Engineer: The target is a Roadblock/LAMTOR2 domain-containing protein from Actinomycetes, possibly just one domain of it: MAQNPILTELRSLRDQVTGVMETAVATVDGLLVVADTDGARPEVLSALAAATLGLGKRTGAEVGMGDLREVVIRCRGGYVIVYAVGRMGLLAVLADEGLDVPRLHVESRPTVERLDALLTQGSLN

The starting binder is a nanobody, numbered sequentially along its chain: QVQLQESGGGLVQPGGSLRLSCAASGSVSRVLNYGWYRQPPGKQREWVATILRIGIPIYADSVKGRFAISRDNAKNTVYLQMNDLKPEDTAVYYCNALMVKSESWGQGTQVTVSS

Backbone model:
Amino acid sequence: MAQNPILTELRSLRDQVTGVMETAVATVDGLLVVADTDGARPEVLSALAAATLGLGKRTGAEVGMGDLREVVIRCRGGYVIVYAVGRMGLLAVLADEGLDVPRLHVESRPTVERLDALLTQGSLN
Amino acid sequence: QVQLQESGGGLVQPGGSLRLSCAASGSVSRVLNYGWYRQPPGKQREWVATILRIGIPIYADSVKGRFAISRDNAKNTVYLQMNDLKPEDTAVYYCNALMVKSESWGQGTQVTVSS
């Protein structure tokens, strides 16, 4: 059974990168769009991810480092990583402690680009 | 739980138009997005269009420019306007509602495009 393309992207990323456990796509305002989660509360994750991304964007701008790519939160139990998806979206990733973070950044780039294209497709009409 | 009821299918000539409707009831506030899928004869079900909770529609390449998905929040109804129909659009069309850990499907409505 075919899935909508946003959910397809999320599940593909989980399959490509060992250690990725849960993912969600949300707007920069914290509104959940699609989730591929199990234990997390994705509405709460979306709100926190949006706040985190906003602070990251402001911090980067304040110090003159250009557009934010992602925020990495390293915890004892693993990672929470928030990618900017164009101007209006974000991709939140929950991953275990064994995650190869550089590998995730490389493999997630096409995912972020495809998600941006999908979200931009509708908003420009 | 969300219940979905499709309507509007039928027989139409190539180049014609149809509008499908999907009435949603139940826990509709939990729906992240609504979608239309189709299953052509002898093929697997395929994605057609989705309308996100933020109002943004997205489309499969095969229908982009010909189909339009929309919703009426007051009626909890999702529409698929299908224009310039082609024989390859012949399929059973299903409405789908996606929640966080579940999805609901309608029963399907047959669309047949034939001379």

Analyst: All structures and outcomes here come from computation, not from experiment.

Engineer: Consider I56E, I58D and L98Q. Do they raise, lower or preserve binding to the target?

Analyst: They lower predicted binding sharply, leaving no reliable pose. In the binder's CDR2, Ile56 rests against target Gly122, and Ile58 against target Pro5, Ile6 and Gln121, while Leu98 in CDR3 only grazes the target. Acids probably suit that largely nonpolar surface poorly, though no change is isolated. The start remains the baseline.

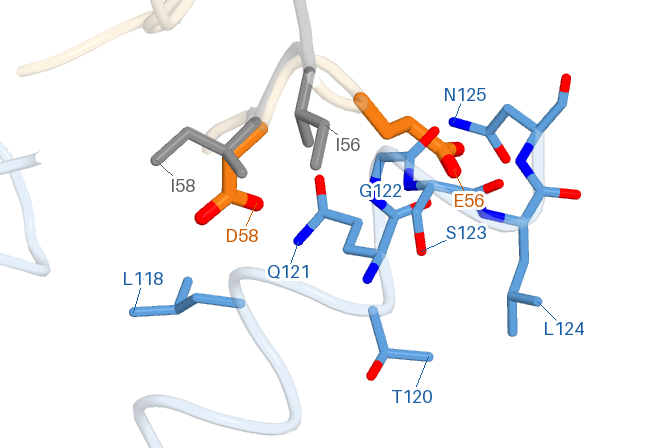
I56E and I58D overlaid on the earlier pose near target Leu118 to Asn125, with old side chains gray, new ones orange and target residues blue. Dashes in these pictures mark polar contacts in a single prediction; some don't hold up in repeat predictions, and the text doesn't count them.

Engineer: Tell me plainly whether P57N helps or harms binding.

Analyst: It helps, by prediction, and joins the baseline. Pro57 in CDR2 lies against target Gly122, whereas Asn57 only brushes Gln121, Gly122 and Asn125. Those faint contacts don't explain the gain, but removing proline's ring may let the backbone settle more comfortably.

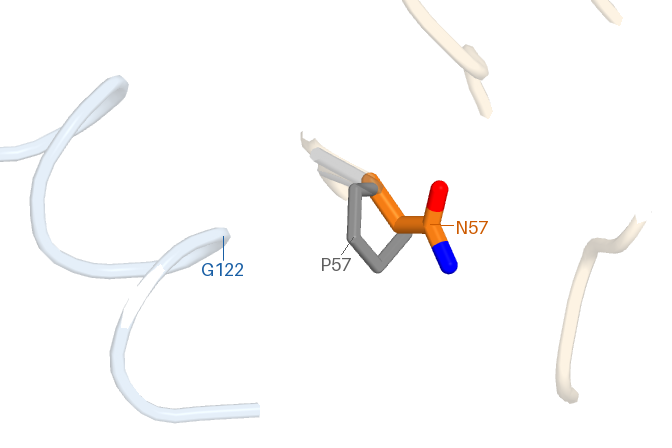
P57N beside target Gly122.

Engineer: After I54M, N57K and L98I, how well does this binder bind?

Analyst: Probably far less well, so the baseline stands. Met54 in CDR2 keeps isoleucine's contacts with target Thr27 and Leu31, and positions 57 and 98 remain marginal. However, binder Ile58 leaves target Gln121, and Tyr59 loses its backbone hydrogen bond to that residue. The loop may have shifted, but the responsible change is unclear.

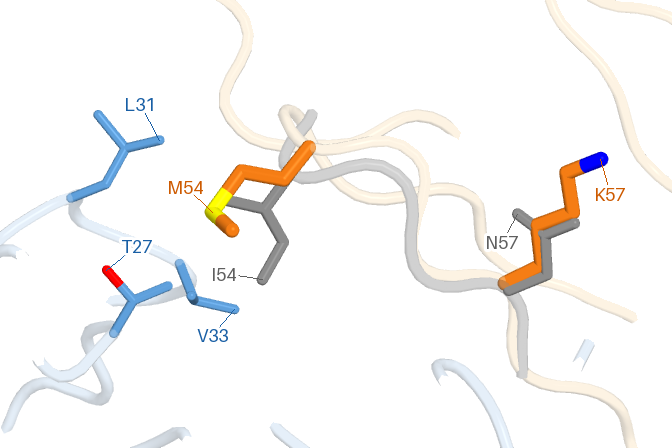
I54M and N57K with target Thr27, Leu31 and Val33.

Engineer: Consider N33D, L52G and L98A. Which way does binding move?

Analyst: Steeply down in the model, with no dependable pose, so none is kept. Asn33 in CDR1 hydrogen-bonds to target Asn4, Leu52 in CDR2 covers target Ile6 and Val33, and Leu98 skims target Leu7. Glycine and alanine strip away nonpolar bulk while aspartate adds a charge nearby, and any of these could contribute.

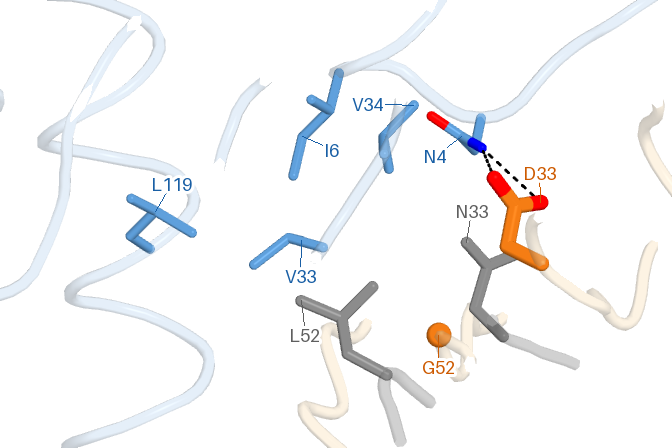
N33D and L52G near target Asn4, Ile6 and Val33.

Engineer: Do I54L and Y59P help or harm?

Analyst: They harm predicted binding greatly and are dropped. Leu54 keeps target Leu31 but loses Thr27. Pro59, which has no backbone NH, gives up Tyr59's hydrogen bond to target Gln121. Binder Arg53 also loses its bond to the backbone of target Leu32, and Ile58 leaves target Pro5. New hydrogen bonds from binder Asn57 to target Ser123 apparently cannot compensate.

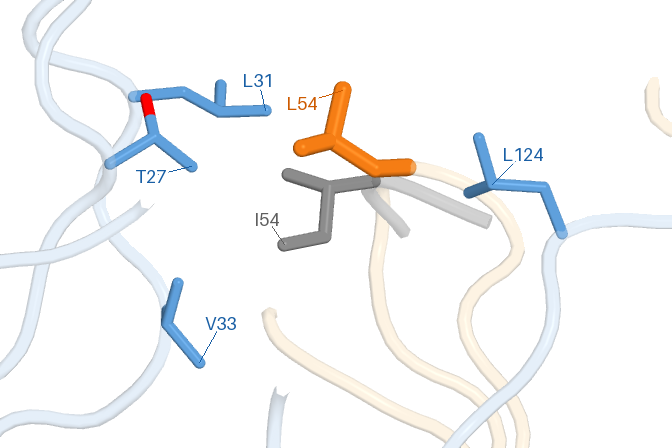
I54L among target Thr27, Leu31, Val33 and Leu124.

Engineer: After T50R and R53F, how well does it bind?

Analyst: Probably much less well, with no convincing pose, and the baseline holds. Both sit in CDR2, where Thr50 lightly meets target Asn4 and Arg53 hydrogen-bonds to the backbone of target Leu32. Phenylalanine's side chain cannot donate such a bond, and arginine may be too large at 50. The effects can't be separated here.

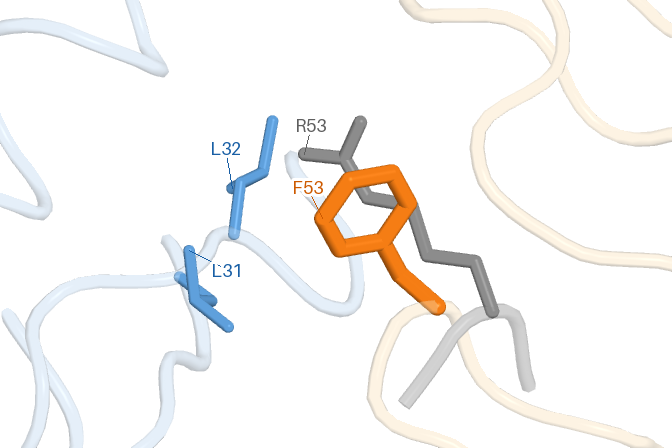
R53F beside target Leu31 and Leu32.

Engineer: Consider G55P, N57Y and S102T. Do they raise, lower or preserve binding?

Analyst: They raise predicted binding, and all enter the baseline. Where Asn57 hovered, Tyr57 makes a backbone-to-backbone hydrogen bond with target Gly122, bonds through its backbone to Asn125 and leans against that residue. Pro55 just skims the target and may stiffen CDR2, while position 102 in CDR3 makes no steady contact either way.

Binder Leu32 and Asn33 now engage target Val33, and framework Trp47 reaches target Gln3. Meanwhile, binder Ile54 releases target Leu31, and Ile58 and Tyr59 release Gln121, so those contacts seem dispensable in this arrangement. The credit belongs to the set.

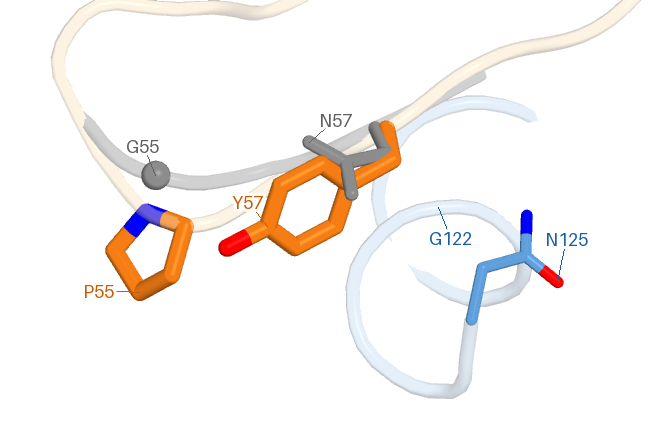
N57Y and G55P near target Gly122 and Asn125.

Engineer: Tell me whether N33V, I54L and V100L help or harm.

Analyst: They harm it badly in the prediction, which finds no trustworthy pose, so we keep the baseline. Asn33 bonds to the backbone of target Val33, which a valine side chain cannot do. Ile54 touches target Thr27 and Val100 in CDR3 touches target Pro42, and leucine might fit either spot poorly.

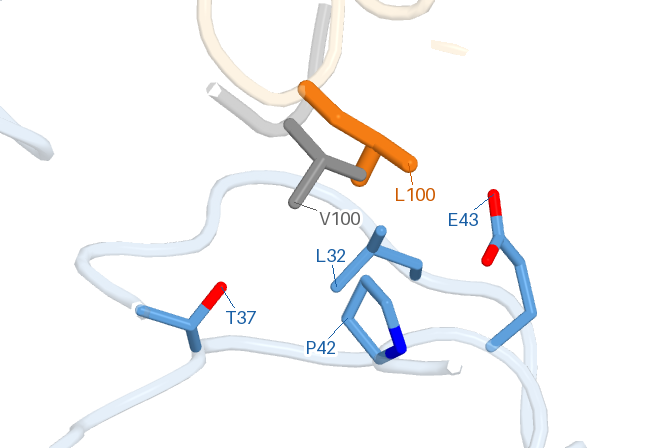
V100L near target Leu32, Thr37, Pro42 and Glu43.

Engineer: After L52I, I56F and Y59L, how does it bind?

Analyst: Probably far more weakly, and none carries forward. Ile52 keeps target Val33 but loses Ile6. Phe56 trades target Leu119 and Gly122 for Thr27 and Met88, retaining Ser123. Leu59 bonds through its backbone to target Gln121, whereas Tyr59 lay against Asn125. Despite some new contacts, binder Trp47 leaves target Gln3 and Asn4, and Arg53 loses its hydrogen bond. The larger ring may be displacing the loop.

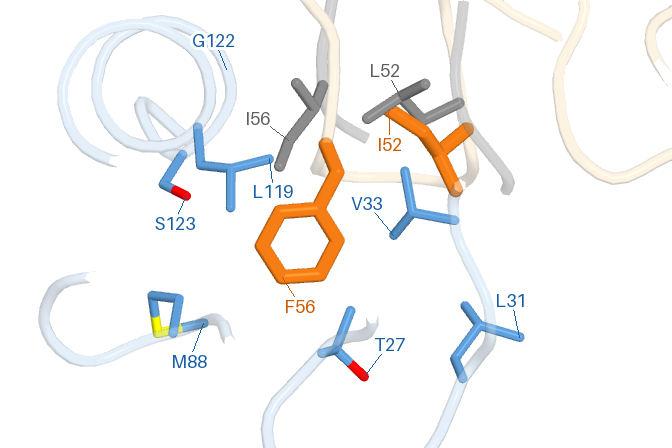
I56F and L52I near target Thr27, Val33, Met88, Leu119 and Ser123.

Engineer: Consider L98K and K101Q. What happens to binding?

Analyst: It is predicted to rise, and both join the baseline. Leu98 only grazed target Asn4, Leu7 and Val34. Lys98 lies against Leu7 and hydrogen-bonds to target Gln3, plausibly using both its nonpolar stem and its polar tip. Gln101, also in CDR3, keeps lysine's bond to the backbone of target Asp38, with less packing.

Binder Trp47 gains contact with target Met1, while framework Tyr37 loses target Ala2 and Asn4, and Leu52 loses Ile6. The contacts point toward Lys98, but it isn't tested alone.

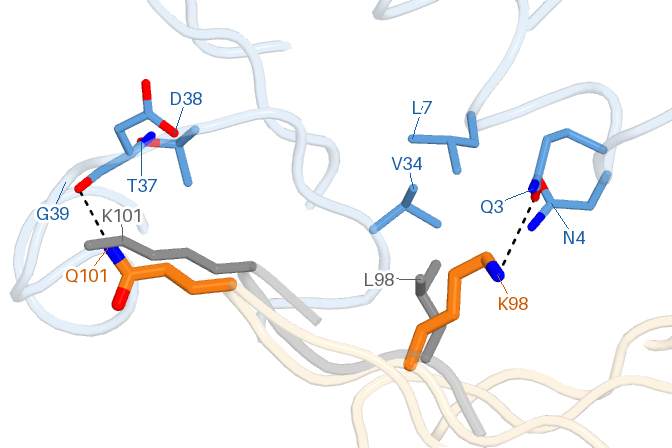
K101Q and L98K with target Gln3, Leu7 and Asp38.

Engineer: Plainly, does R53D help or harm?

Analyst: It harms predicted binding severely, leaves no credible pose and is rejected. Arg53 lies along target Leu31 and bonds to the backbone of target Leu32. Aspartate is much shorter and cannot donate that bond. It might also be repelled by target Glu43, which forms a salt bridge with Arg53 in the starting design.

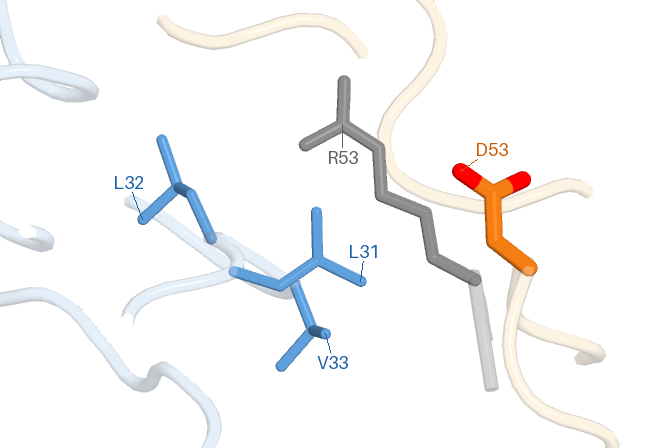
R53D overlaid on the earlier pose beside target Leu31, Leu32 and Val33.

Engineer: After L32N, I56K and Q101K, how well does it bind?

Analyst: Probably much worse, with the pose unresolved, so the baseline stays. Binder Leu32 in CDR1 covers target Leu32, Val33 and Val34, and Ile56 sits against target Leu119, Gly122 and Ser123. Polar replacements there are the likelier problem, since lysine at 101 made the same Asp38 bond as glutamine in earlier baselines.

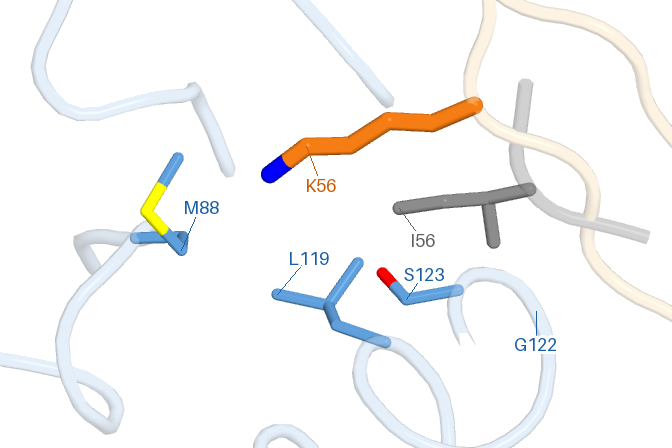
I56K near target Met88, Leu119, Gly122 and Ser123.

Engineer: Consider Y57L. Does it raise, lower or preserve binding?

Analyst: It lowers predicted binding greatly, so tyrosine stays. Leu57 retains the backbone pairing with target Gly122 and still touches Asn125, but its backbone bond to Asn125 disappears, as does binder Tyr59's contact there. The aromatic ring may help arrange the target's tail, although the drop is large for such modest contact losses.

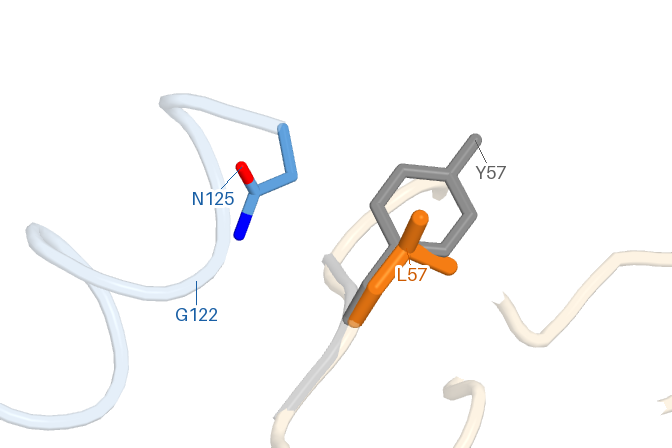
Y57L beside target Gly122 and Asn125.

Engineer: Does Y57L together with Q101K help or harm?

Analyst: It harms predicted binding, though less than Y57L alone, and isn't kept. This time Leu57 preserves all of tyrosine's contacts. Lys101 loses the bond to target Asp38 and only skirts that loop, while binder Arg53 gains a salt bridge with target Glu43. Lysine seems to soften the loss indirectly, so glutamine isn't necessarily the better residue at 101.

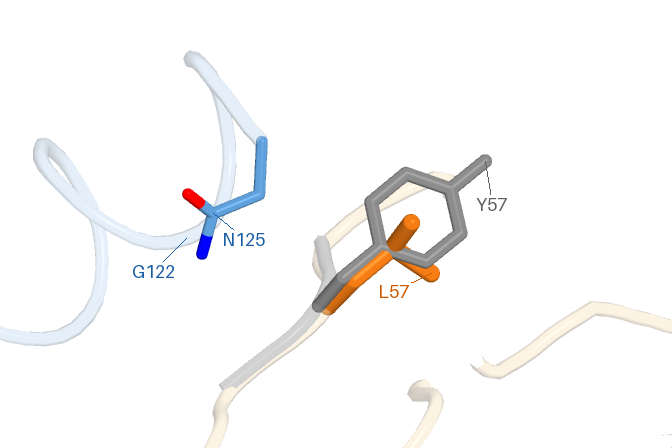
Y57L, from the variant also carrying Q101K, with target Gly122 and Asn125.

Engineer: After N33D, Y57T and Y59G, how well does it bind?

Analyst: Probably far less well, leaving the baseline in place. Asp33 loses the bond to target Val33, and neighbouring binder Leu32 slips off Val33 and Val34. Thr57 loses the bonds to target Gly122 and Asn125, and Gly59 makes no steady contact. Binder Trp47 reaches target Ala2 but loses its backbone pairing with Met1. Several anchors appear to loosen together.

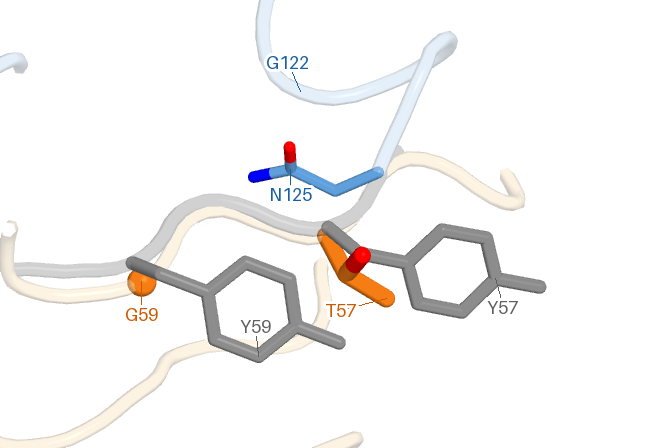
Y57T and Y59G near target Gly122 and Asn125.

Engineer: Consider N33S, T50S and I56L. Where does binding go?

Analyst: Far down, by prediction, with no settled pose, so they are discarded. Serine may be too short for Asn33's bond to target Val33, and leucine branches differently from Ile56 against target Leu119. Thr50 makes only slight contact with target Asn4. Even conservative changes can be costly together.

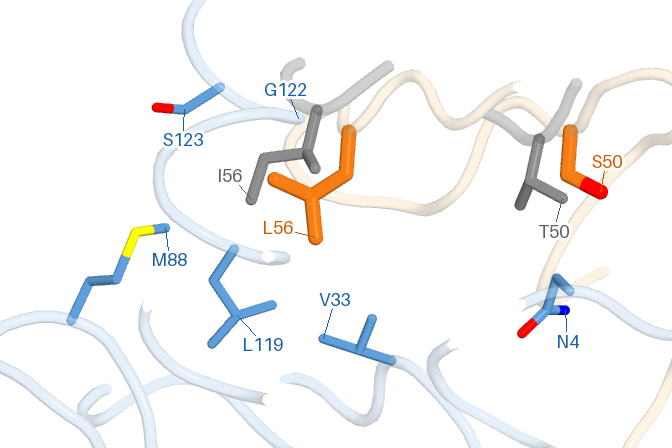
I56L and T50S near target Asn4, Val33, Leu119 and Gly122.

Engineer: Tell me whether L52G, I54T and Y59R help or harm.

Analyst: They harm predicted binding heavily, yield no reliable pose and are set aside. Leu52 meets target Val33, Ile54 meets Thr27, and Tyr59 meets Asn125. The changes respectively remove a side chain, add polarity and replace a ring with a charge, probably weakening CDR2's fit along its length.

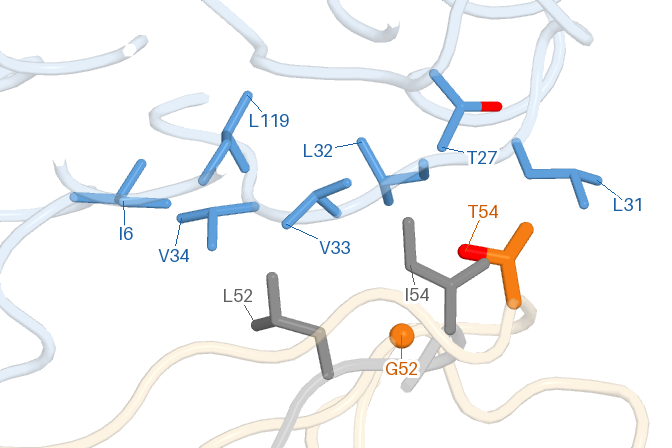
I54T and L52G near target Thr27, Leu31 and Val33.

Engineer: After I54T alone, how well does it bind?

Analyst: Probably far worse, again without a dependable pose, so Ile54 stays. Threonine keeps the branching but is smaller and more polar, which suggests the contact with target Thr27 needs nonpolar bulk. Shape may matter too, since variants with leucine or methionine here also fared poorly, albeit alongside other changes.

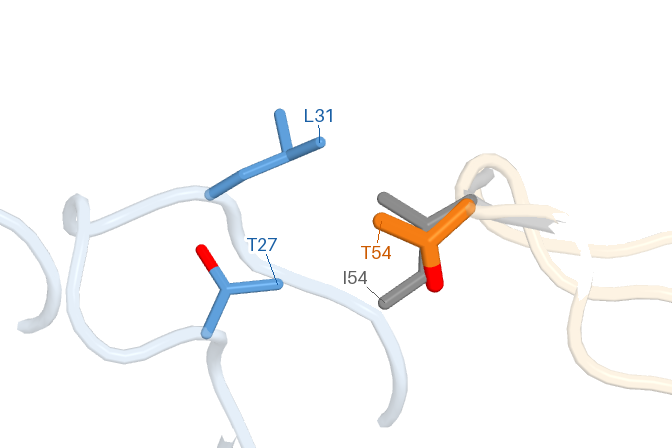
I54T overlaid on the earlier pose beside target Thr27 and Leu31.

Engineer: Consider L32I. Does it raise, lower or preserve binding?

Analyst: It lowers predicted binding drastically, with no believable pose, and the baseline is unchanged. Binder Leu32 fits against target Leu32, Val33 and Val34. Isoleucine is equally large and nonpolar but branches closer to the backbone, so this patch appears to select for shape.

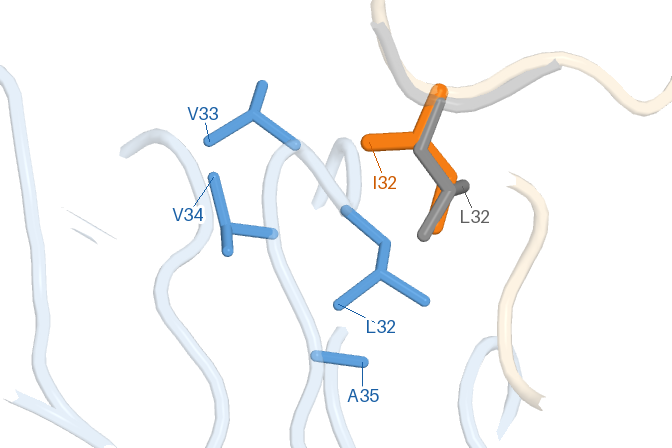
L32I overlaid on the earlier pose beside target Leu32 to Ala35.

Engineer: Which design is best overall?

Analyst: The baseline from trial 10, which differs from the start by G55P, P57Y, L98K, K101Q and S102T. It is predicted to bind far better, with a confidently modelled interface: QVQLQESGGGLVQPGGSLRLSCAASGSVSRVLNYGWYRQPPGKQREWVATILRIPIYIYADSVKGRFAISRDNAKNTVYLQMNDLKPEDTAVYYCNAKMVQTESWGQGTQVTVSS

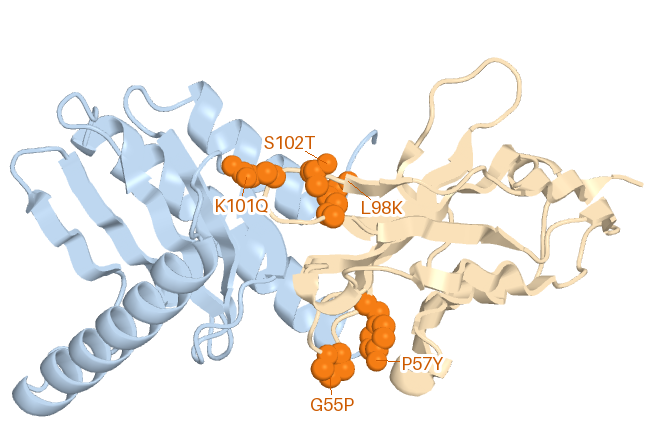
The final complex, with the target pale blue, the binder pale orange and side chains that differ from the start as orange spheres.

Engineer: What does this target want from a binder?

Analyst: The predictions favor closely fitted nonpolar side chains supported by hydrogen bonds to the target's backbone. Single changes give the clearest evidence: leucine at binder position 32 against target Leu32 to Val34, a long hydrogen-bond donor such as arginine at 53 toward target Leu32, isoleucine at 54 against Thr27, and tyrosine at 57 by Gly122 and Asn125.

Grouped changes and contacts support the rest less directly. Binder Asn33 bonds to target Val33, Leu52, Ile56 and Ile58 supply nonpolar cover, and Tyr59 meets target Asn125. Binder Tyr37, Trp47 and Lys98 hold the target's N-terminal stretch, with lysine offering both reach and a polar tip. Val100 meets target Pro42, while either glutamine or lysine at 101 can bond to Asp38.

The predictions argue against an acid at 53, against charging or shrinking the nonpolar CDR2 contacts, and against assuming that leucine and isoleucine are interchangeable.